# A nanobody against glutaredoxin-C4

The target is glutaredoxin-C4 isoform X1 from Copidosoma floridanum.

Target sequence: MGSVFSSRVVKMTITREDVKKLIASDKVVIFSKSTCPYCKKAKEIFQKLEQSFTAIELNEAYKKDEMDTIQDILAEITGARTVPRVFINEEFIGGCSDIQQLNDSGALVKKL

Starting nanobody, numbered sequentially along the chain: QVQLQESGGGLVEAGGSLRLSCLGSGLISSLLVVGWFRQAPGKEREFVASILGRRGITNYADSVKGRFTISRDNAKNTVYLQMSSLKPEDTAVYYCAGGLDFRPDVWGQGTQVTVSS

A model of the two together, with the target as the first chain:
Amino acid sequence: MGSVFSSRVVKMTITREDVKKLIASDKVVIFSKSTCPYCKKAKEIFQKLEQSFTAIELNEAYKKDEMDTIQDILAEITGARTVPRVFINEEFIGGCSDIQQLNDSGALVKKL
Amino acid sequence: QVQLQESGGGLVEAGGSLRLSCLGSGLISSLLVVGWFRQAPGKEREFVASILGRRGITNYADSVKGRFTISRDNAKNTVYLQMSSLKPEDTAVYYCAGGLDFRPDVWGQGTQVTVSS
């Protein structure tokens, strides 16, 4: 069992623990696809708030089977495979519409 | 893409200290994970330490815990490995590596550390 960093020779399987480490890696973590308009909208909300975030671009960072595995794990954790999946301080906050609603009400800032 | 360059290697007596530096040619903060690996002659490359994400979650191989410390200075675009209480078995080429996920995609050229008894 290694760190988040693993050798390509030794580890090829993405686990629930790997996803949890990604969730913990920043204050705001967005599981995203770079081609998704809803993902872009979610990022723009944090950009306008001047809040830094880490976007994990599933379609750029992973092969298809790895991406599917991560999305299956995210479905277990969050209830859906869809992107974006937005976490703040390791808590699942929602997808794009959830972030938009929280921002519109002023509640999103309070979660930062 | 970020390119990585190690420095700070050399010859040191057992019990001594060295600090390795890993300088990025682009923003090192654009890598999700940055870490150190080492390879001794005739052995497989092994993990040493890593620093993950903006929060800087560190992880260490059991063989170096308590003796080595990884850190990052984003203003200097550099990741450090502070090595203390060095042993002859720490002799190896040390590589800096990083990636956009939990696998290294970019590697430095390596810096030699030799610990004499």
């Amino acid at each position: 069992m290694g760190s988040v960093f693993s050798s390509r020779v030794v580890k090829m399987t993405i686990t629930r623990e790997d996803v949890k480490k990604l969730i913990a890696s920043d204050k705001v973590v967005i599981f995203s696809k770079s081609t998704c308009p809803y993902c872009k909208k979610a990022k723009e909300i944090f950009q306008k708030l001047e809040q830094s975030f880490t976007a994990i671009e599933l379609n750029e960072a992973y092969k298809k089977d790895e991406m599917d595995t991560i999305q299956d794990i995210l479905a277990e954790i969050t209830g859906a495979r869809t992107v974006p999946r937005v976490f703040i301080n390791e808590e699942f906050i929602g997808g794009c519409s959830d972030i938009q609603q929280l921002n519109d009400s002023g509640a999103l800032v309070k979660k930062l | 893409q970020v390119q990585l360059q190690e420095s700070g290697g050399g010859l040191v007596e057992a019990g001594g200290s060295l600090r390795l530096s890993c300088l990025g040619s682009g923003l090192i903060s654009s890598l999700l994970v940055v870490g150190w690996f080492r390879q001794a002659p005739g052995k497989e490359r092994e993990f040493v330490a890593s620093i993950l994400g903006r929060r800087g979650i560190t992880n260490y191989a059991d063989s170096v815990k308590g003796r080595f410390t990884i850190s990052r200075d984003n203003a200097k675009n550099t990741v450090y490995l502070q090595m203390s209480s060095l042993k002859p078995e720490d002799t190896a080429v040390y590589y800096c590596a990083g990636g956009l996920d939990f696998r290294p995609d970019v590697w430095g050229q390596g810096t030699q550390v030799t610990v004499s008894s």

All structures and binding outcomes here are computed predictions, not measurements.

## The CDR2 and CDR3 loops

How does a mutant with Arg54 to Lys, in CDR2, bind compared with its parent, the starting design? It is predicted to bind more weakly and is set aside. Arg54 forms a backbone hydrogen bond with target Ser25 and a salt bridge with target Asp26. Lysine keeps the charge, yet the mutant has no reliable pose, suggesting that arginine's reach or shape matters too.

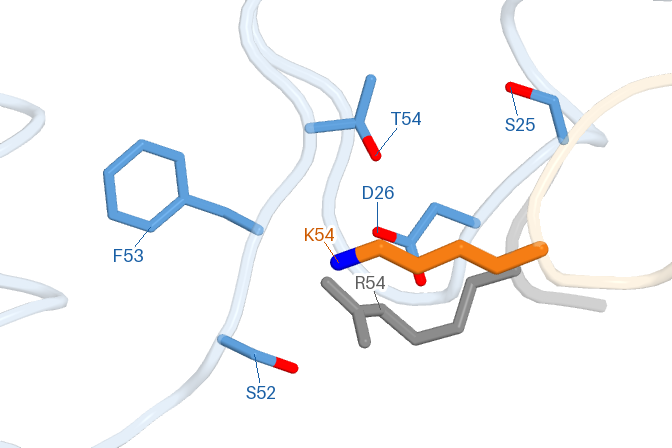
Arg54 to Lys near target Ser25 and Asp26, with the old side chain gray, the new one orange and target residues blue. Here and below, any dashes link polar atoms that lie close in one sampled model; the text follows the consensus of the predictions, so the two can differ.

If we change Leu100 to Asn and Phe102 to Ala in CDR3, should the binder improve? Yes, improvement is expected, and this mutant becomes the parent. Leu100 has no stable contact, and Asn100 only grazes target Ala61. Phe102 rests on target Asp18 and Leu22, whereas Ala102 brushes target Val4, Lys11 and Tyr62.

Binder Arg103 loses a hydrogen bond to target Ala61, but binder Val33 now meets target Val4, and framework Phe47 meets target Ser6 and Ser7. Less bulk may admit the target's N-terminal segment, though neither change can be credited alone.

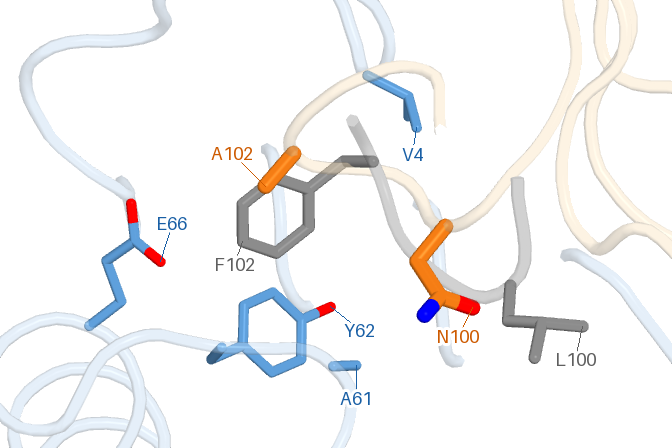
Leu100 to Asn and Phe102 to Ala near target Val4, Ala61 and Tyr62, with the old binder laid onto the new pose.

How do Ser50 to Leu and Leu52 to Ile, both in CDR2, affect the binder? The mutant probably falls far below the parent. Ser50 lies against target Phe5, but Leu50 finds no lasting partner. Leu52 touches target Val4, Lys21 and Ser25, while Ile52 keeps only Ser25. Binder Asn59 gains a hydrogen bond to target Lys21, but the new Val33 and Phe47 contacts disappear, suggesting that the N-terminal segment is dislodged.

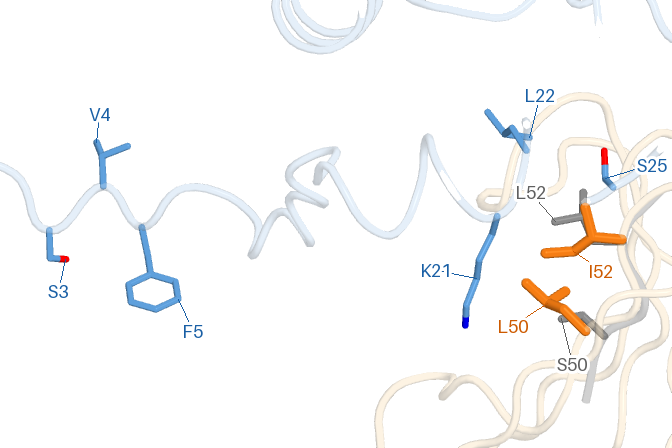
Ser50 to Leu and Leu52 to Ile near target Val4, Phe5, Lys21 and Ser25.

How does Arg54 to Lys compare when made in the current parent? Predicted binding is again weaker. Lysine retains the bonds to target Ser25 and Asp26 but loses arginine's hydrogen bond to the backbone of target Phe53, and binder Leu52 leaves target Val4. Arginine's broad guanidinium group may serve more partners than lysine's single amine can.

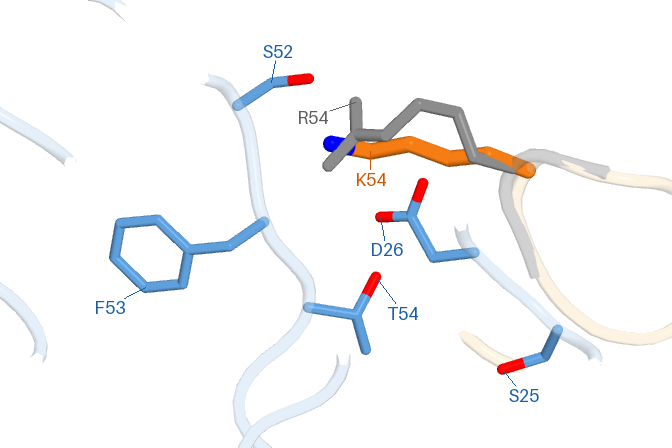
Arg54 to Lys beside target Ser25, Asp26 and Phe53.

Should we expect a gain from Gly98 to Phe and Gly99 to Phe in CDR3? No, expect a steep decline. Both glycines lightly touch target Phe5, and the mutant has no dependable pose. Two rings may crowd the space that Phe5 occupies or distort a loop that needs glycine's flexibility.

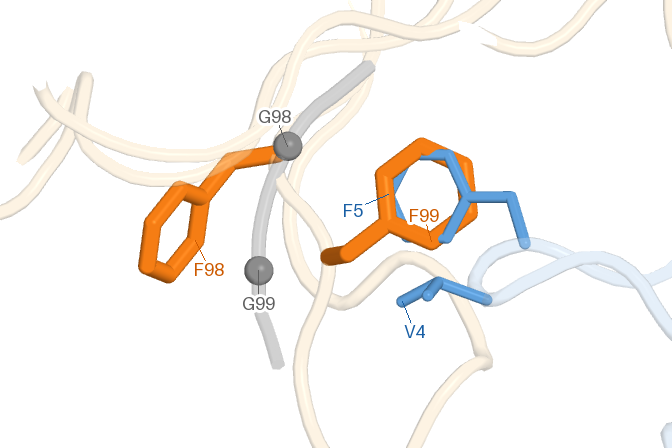
Gly98 to Phe and Gly99 to Phe near target Val4 and Phe5, with the mutant laid onto the parent's pose.

## CDR1 and the neighboring loops

What does Val33 to Ile, in CDR1, do to the binder? It probably underperforms the parent. Valine contacts target Val4 and Phe5, whereas isoleucine holds only Phe5, and binder Leu52 also loses Val4. In this parent, one extra carbon seems enough to nudge Val4 away.

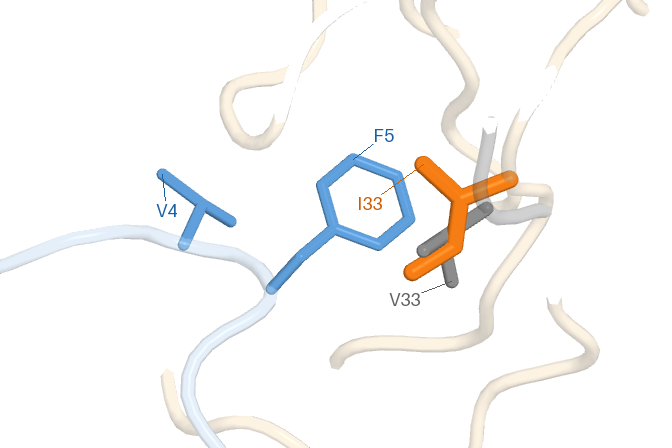
Val33 to Ile beside target Val4 and Phe5.

How does a mutant pairing Val33 to Ile with Gly53 to Ser, in CDR2, bind? It is predicted to bind far more weakly than the parent. Val33's contacts with target Val4 and Phe5, and Gly53's light touch on target Ser25, give way to an uncertain pose. Isoleucine alone costs less, so serine probably adds harm, perhaps by straining the CDR2 turn.

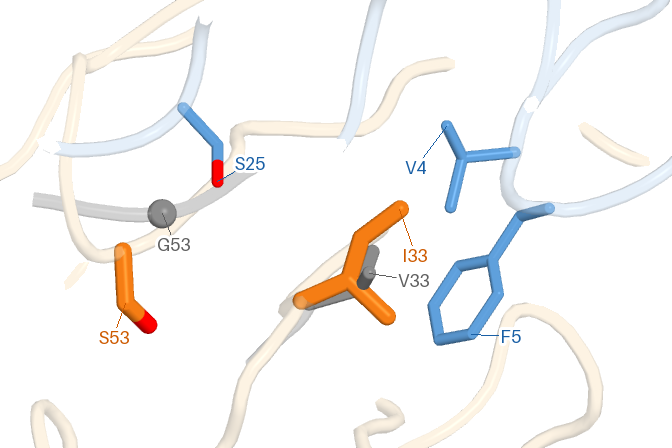
Val33 to Ile and Gly53 to Ser near target Val4, Phe5 and Ser25, with the mutant laid onto the parent's pose.

Would Ile57 to Lys in CDR2, with Asp101 to Leu in CDR3, improve the binder? No, a large decline is expected. Ile57 sits against target Ala24 and Ser25, and Asp101 against target Tyr62, but the mutant cannot be placed with confidence. Lysine may suit that small packing site poorly, although the two effects cannot be separated.

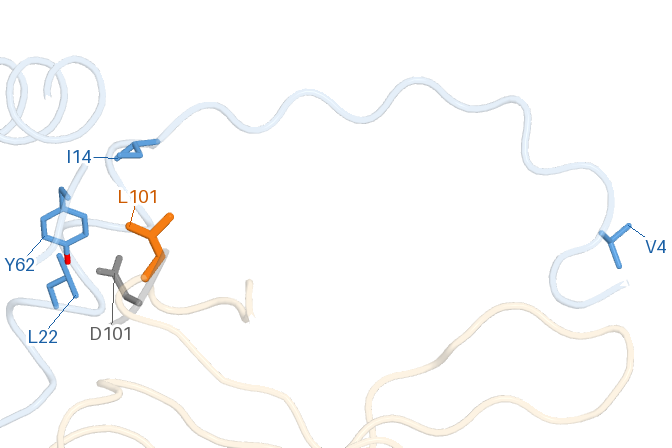
Asp101 to Leu near target Val4, Ile14, Leu22 and Tyr62.

What is the effect of combining Val33 to Ile with Asp101 to Tyr? This mutant probably outperforms the parent, and it takes over that role. Ile33 again keeps only target Phe5, and binder Leu52 loses target Val4. Position 101 leaves target Tyr62 to lie against target Ser3, Asp18 and Leu22, hydrogen bonding to Asp18 and, through its backbone, to Ser3.

Binder Phe37 and Pro104 pick up target Val4, and binder Asn59 bonds to the backbone of target Phe5. Since Ile33 alone is unfavorable, the change at 101 probably drives the gain, by itself or in concert with Ile33.

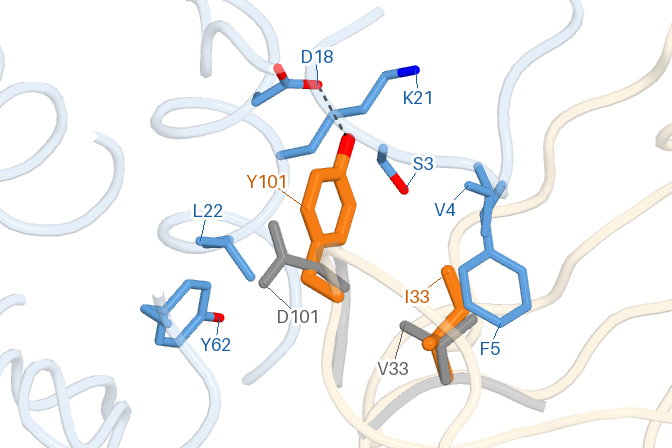
Val33 to Ile and Asp101 to Tyr near target Ser3, Phe5, Asp18 and Leu22.

How does a mutant with Asp105 to Glu, in CDR3, compare with this parent? It is predicted to bind about as well, and the parent stays. Neither residue keeps a contact with the target, so lengthening the side chain while preserving its charge appears to matter little.

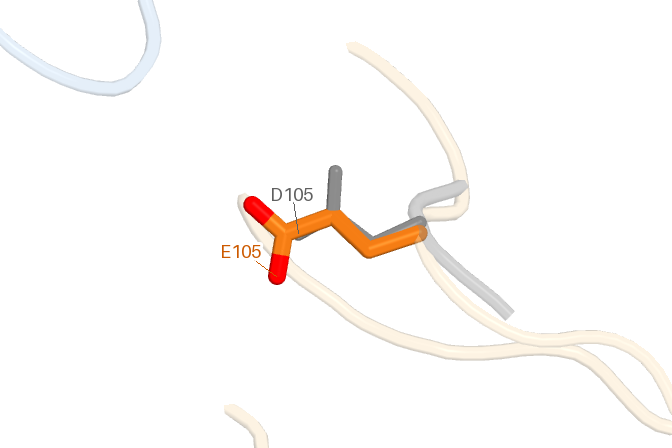
Asp105 to Glu, with no target residue close enough to be drawn.

If we change Leu32 to Phe in CDR1, should binding improve? No, expect a decline. Leucine touches target Ile56, and phenylalanine adds target Leu22, Ser25 and Thr54. However, binder Phe37 loses target Val4, and binder Phe47 loses target Phe5 and Ser7. The local gain seems to cost more valuable framework packing.

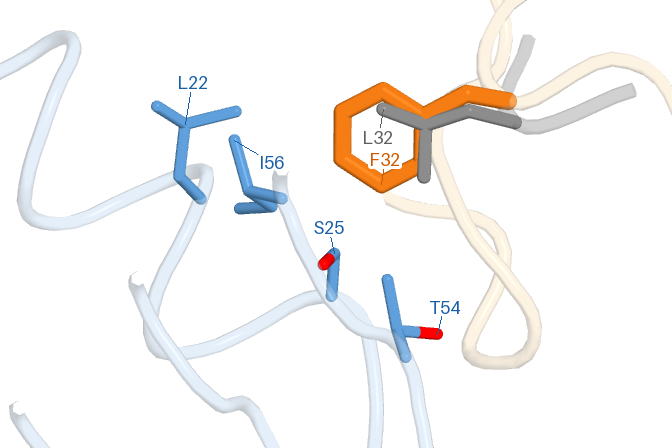
Leu32 to Phe among target Leu22, Ser25, Thr54 and Ile56.

## Around the target's N-terminal segment

How do Gly35 to Glu in CDR1 and Ser50 to Ile in CDR2 affect the binder? The mutant probably does much worse than the parent. Gly35 grazes target Phe5 and Ser50 rests against it, but the mutant yields no trustworthy pose. Larger side chains may fill the ring's space, and burying glutamate's charge could add a penalty.

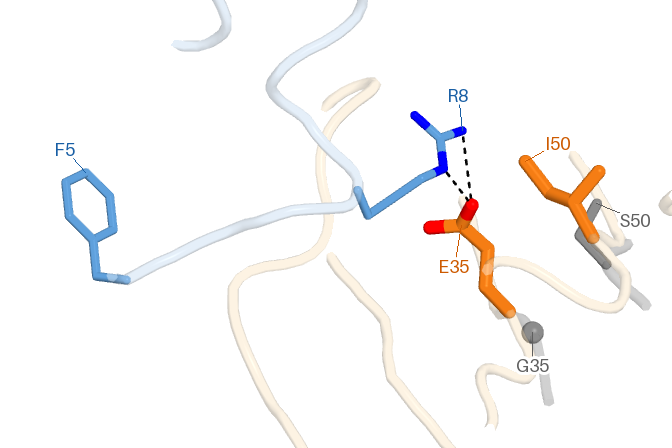
Gly35 to Glu and Ser50 to Ile near target Phe5 and Arg8.

How does a mutant with Gly35 to Pro and, in CDR3, Pro104 to Leu bind? Far more weakly, the prediction says. Gly35 borders target Phe5, and Pro104 contacts target Val4 and Phe5, while neither replacement holds a contact. The pose shifts, with binder Phe37 losing target Val4 and binder Phe47 losing target Ser6 and Ser7. Moving a proline in or out alters backbone constraints, so either change could deform this site.

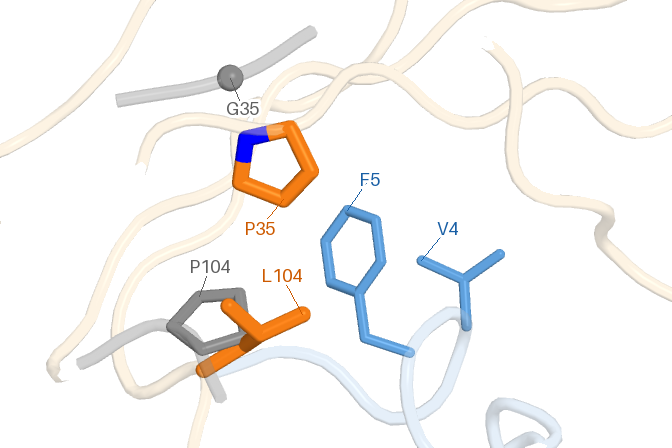
Gly35 to Pro and Pro104 to Leu near target Val4 and Phe5.

Should Ala102 to Val and Arg103 to Thr, in CDR3, bring an improvement? No, a decline is expected. Valine keeps target Tyr62 and adds target Ile14, but loses alanine's backbone hydrogen bond with target Val4. Threonine merely brushes target Phe5, escaping arginine's like-charge neighbor, target Lys63, but giving up its salt bridge with target Glu66.

Binder Ser50 and Asn59 also lose target Phe5, and Tyr101 loses its backbone bond to target Ser3. These losses plausibly outweigh the relief, whichever change causes them.

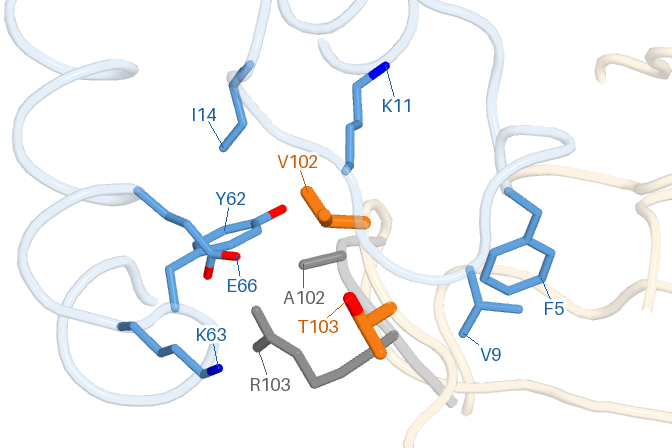
Ala102 to Val and Arg103 to Thr near target Phe5, Tyr62, Lys63 and Glu66.

## The loops facing target Lys21 to Asp26

What do Leu52 to Met and Arg54 to Tyr do to the binder? The mutant probably trails the parent by a wide margin. Leu52 lies on target Lys21 and Ser25, and Arg54 bonds to target Ser25 and Asp26, but the mutant has no credible pose. Tyrosine cannot form the salt bridge, a likely cost, though methionine may contribute.

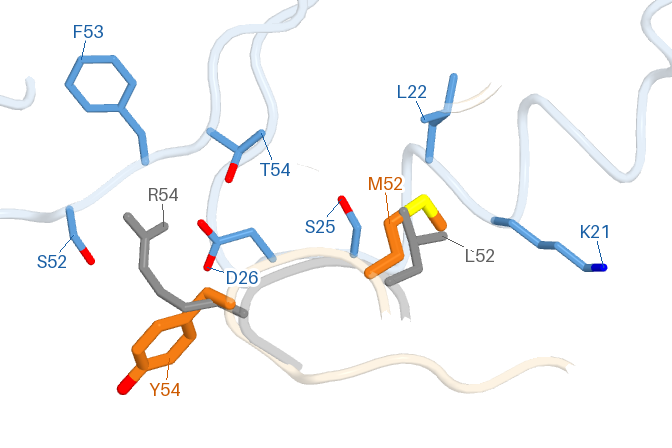
Leu52 to Met and Arg54 to Tyr near target Lys21, Ser25 and Asp26.

How does a mutant with Tyr101 to Gly bind compared with the parent? It is predicted to bind more tightly and is carried forward. Tyrosine's packing and hydrogen bonds around target Ser3, Asp18 and Leu22 give way to faint contacts with target Val4, Phe5, Ala61 and Tyr62. The pose shifts, and binder Phe37, Phe47 and Ser50 lose target Val4, Ser7 and Phe5, respectively. These contacts do not explain the gain, though glycine may let CDR3 settle more comfortably.

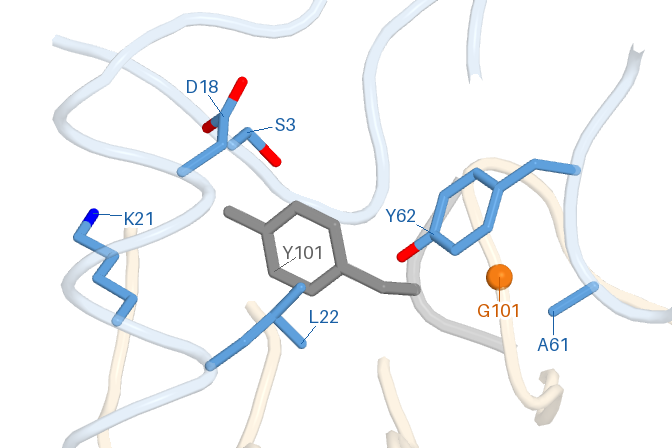
Tyr101 to Gly near target Ser3, Asp18, Leu22, Ala61 and Tyr62.

## What this target wants

The best design carries Val33 to Ile, Leu100 to Asn, Asp101 to Gly and Phe102 to Ala. It is predicted to bind far better than the start, with a confidently modelled interface.

Final sequence: QVQLQESGGGLVEAGGSLRLSCLGSGLISSLLIVGWFRQAPGKEREFVASILGRRGITNYADSVKGRFTISRDNAKNTVYLQMSSLKPEDTAVYYCAGGNGARPDVWGQGTQVTVSS

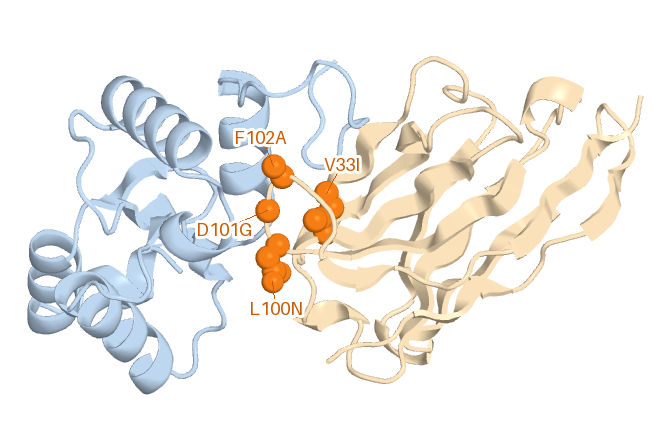
The final complex, with the target pale blue, the binder pale orange and side chains that differ from the start as orange spheres.

The predictions favor a hydrophobic seat for target Phe5, built from binder Ile33, Phe37, Phe47 and Pro104, although Ile33 is not a gain on its own. Nearby binder positions 35, 50, 98 and 99 appear best kept small, since every paired change enlarging them fares much worse.

In CDR2, they favor aliphatic Leu52 and Ile57 against the target helix around Lys21 to Ser25, with glycine at 53. Binder Arg54 pairs with target Asp26, binder Arg55 hydrogen bonds to target Asn89, and both make backbone bonds with target Ser25. In CDR3, they favor small residues at 101 and 102, with Ala102 on target Tyr62 and Arg103 reaching target Glu66.

The predictions argue against replacing Arg54, even with lysine, and against added bulk, such as Phe32, that gains local contacts while loosening the hold on the target's N-terminal segment.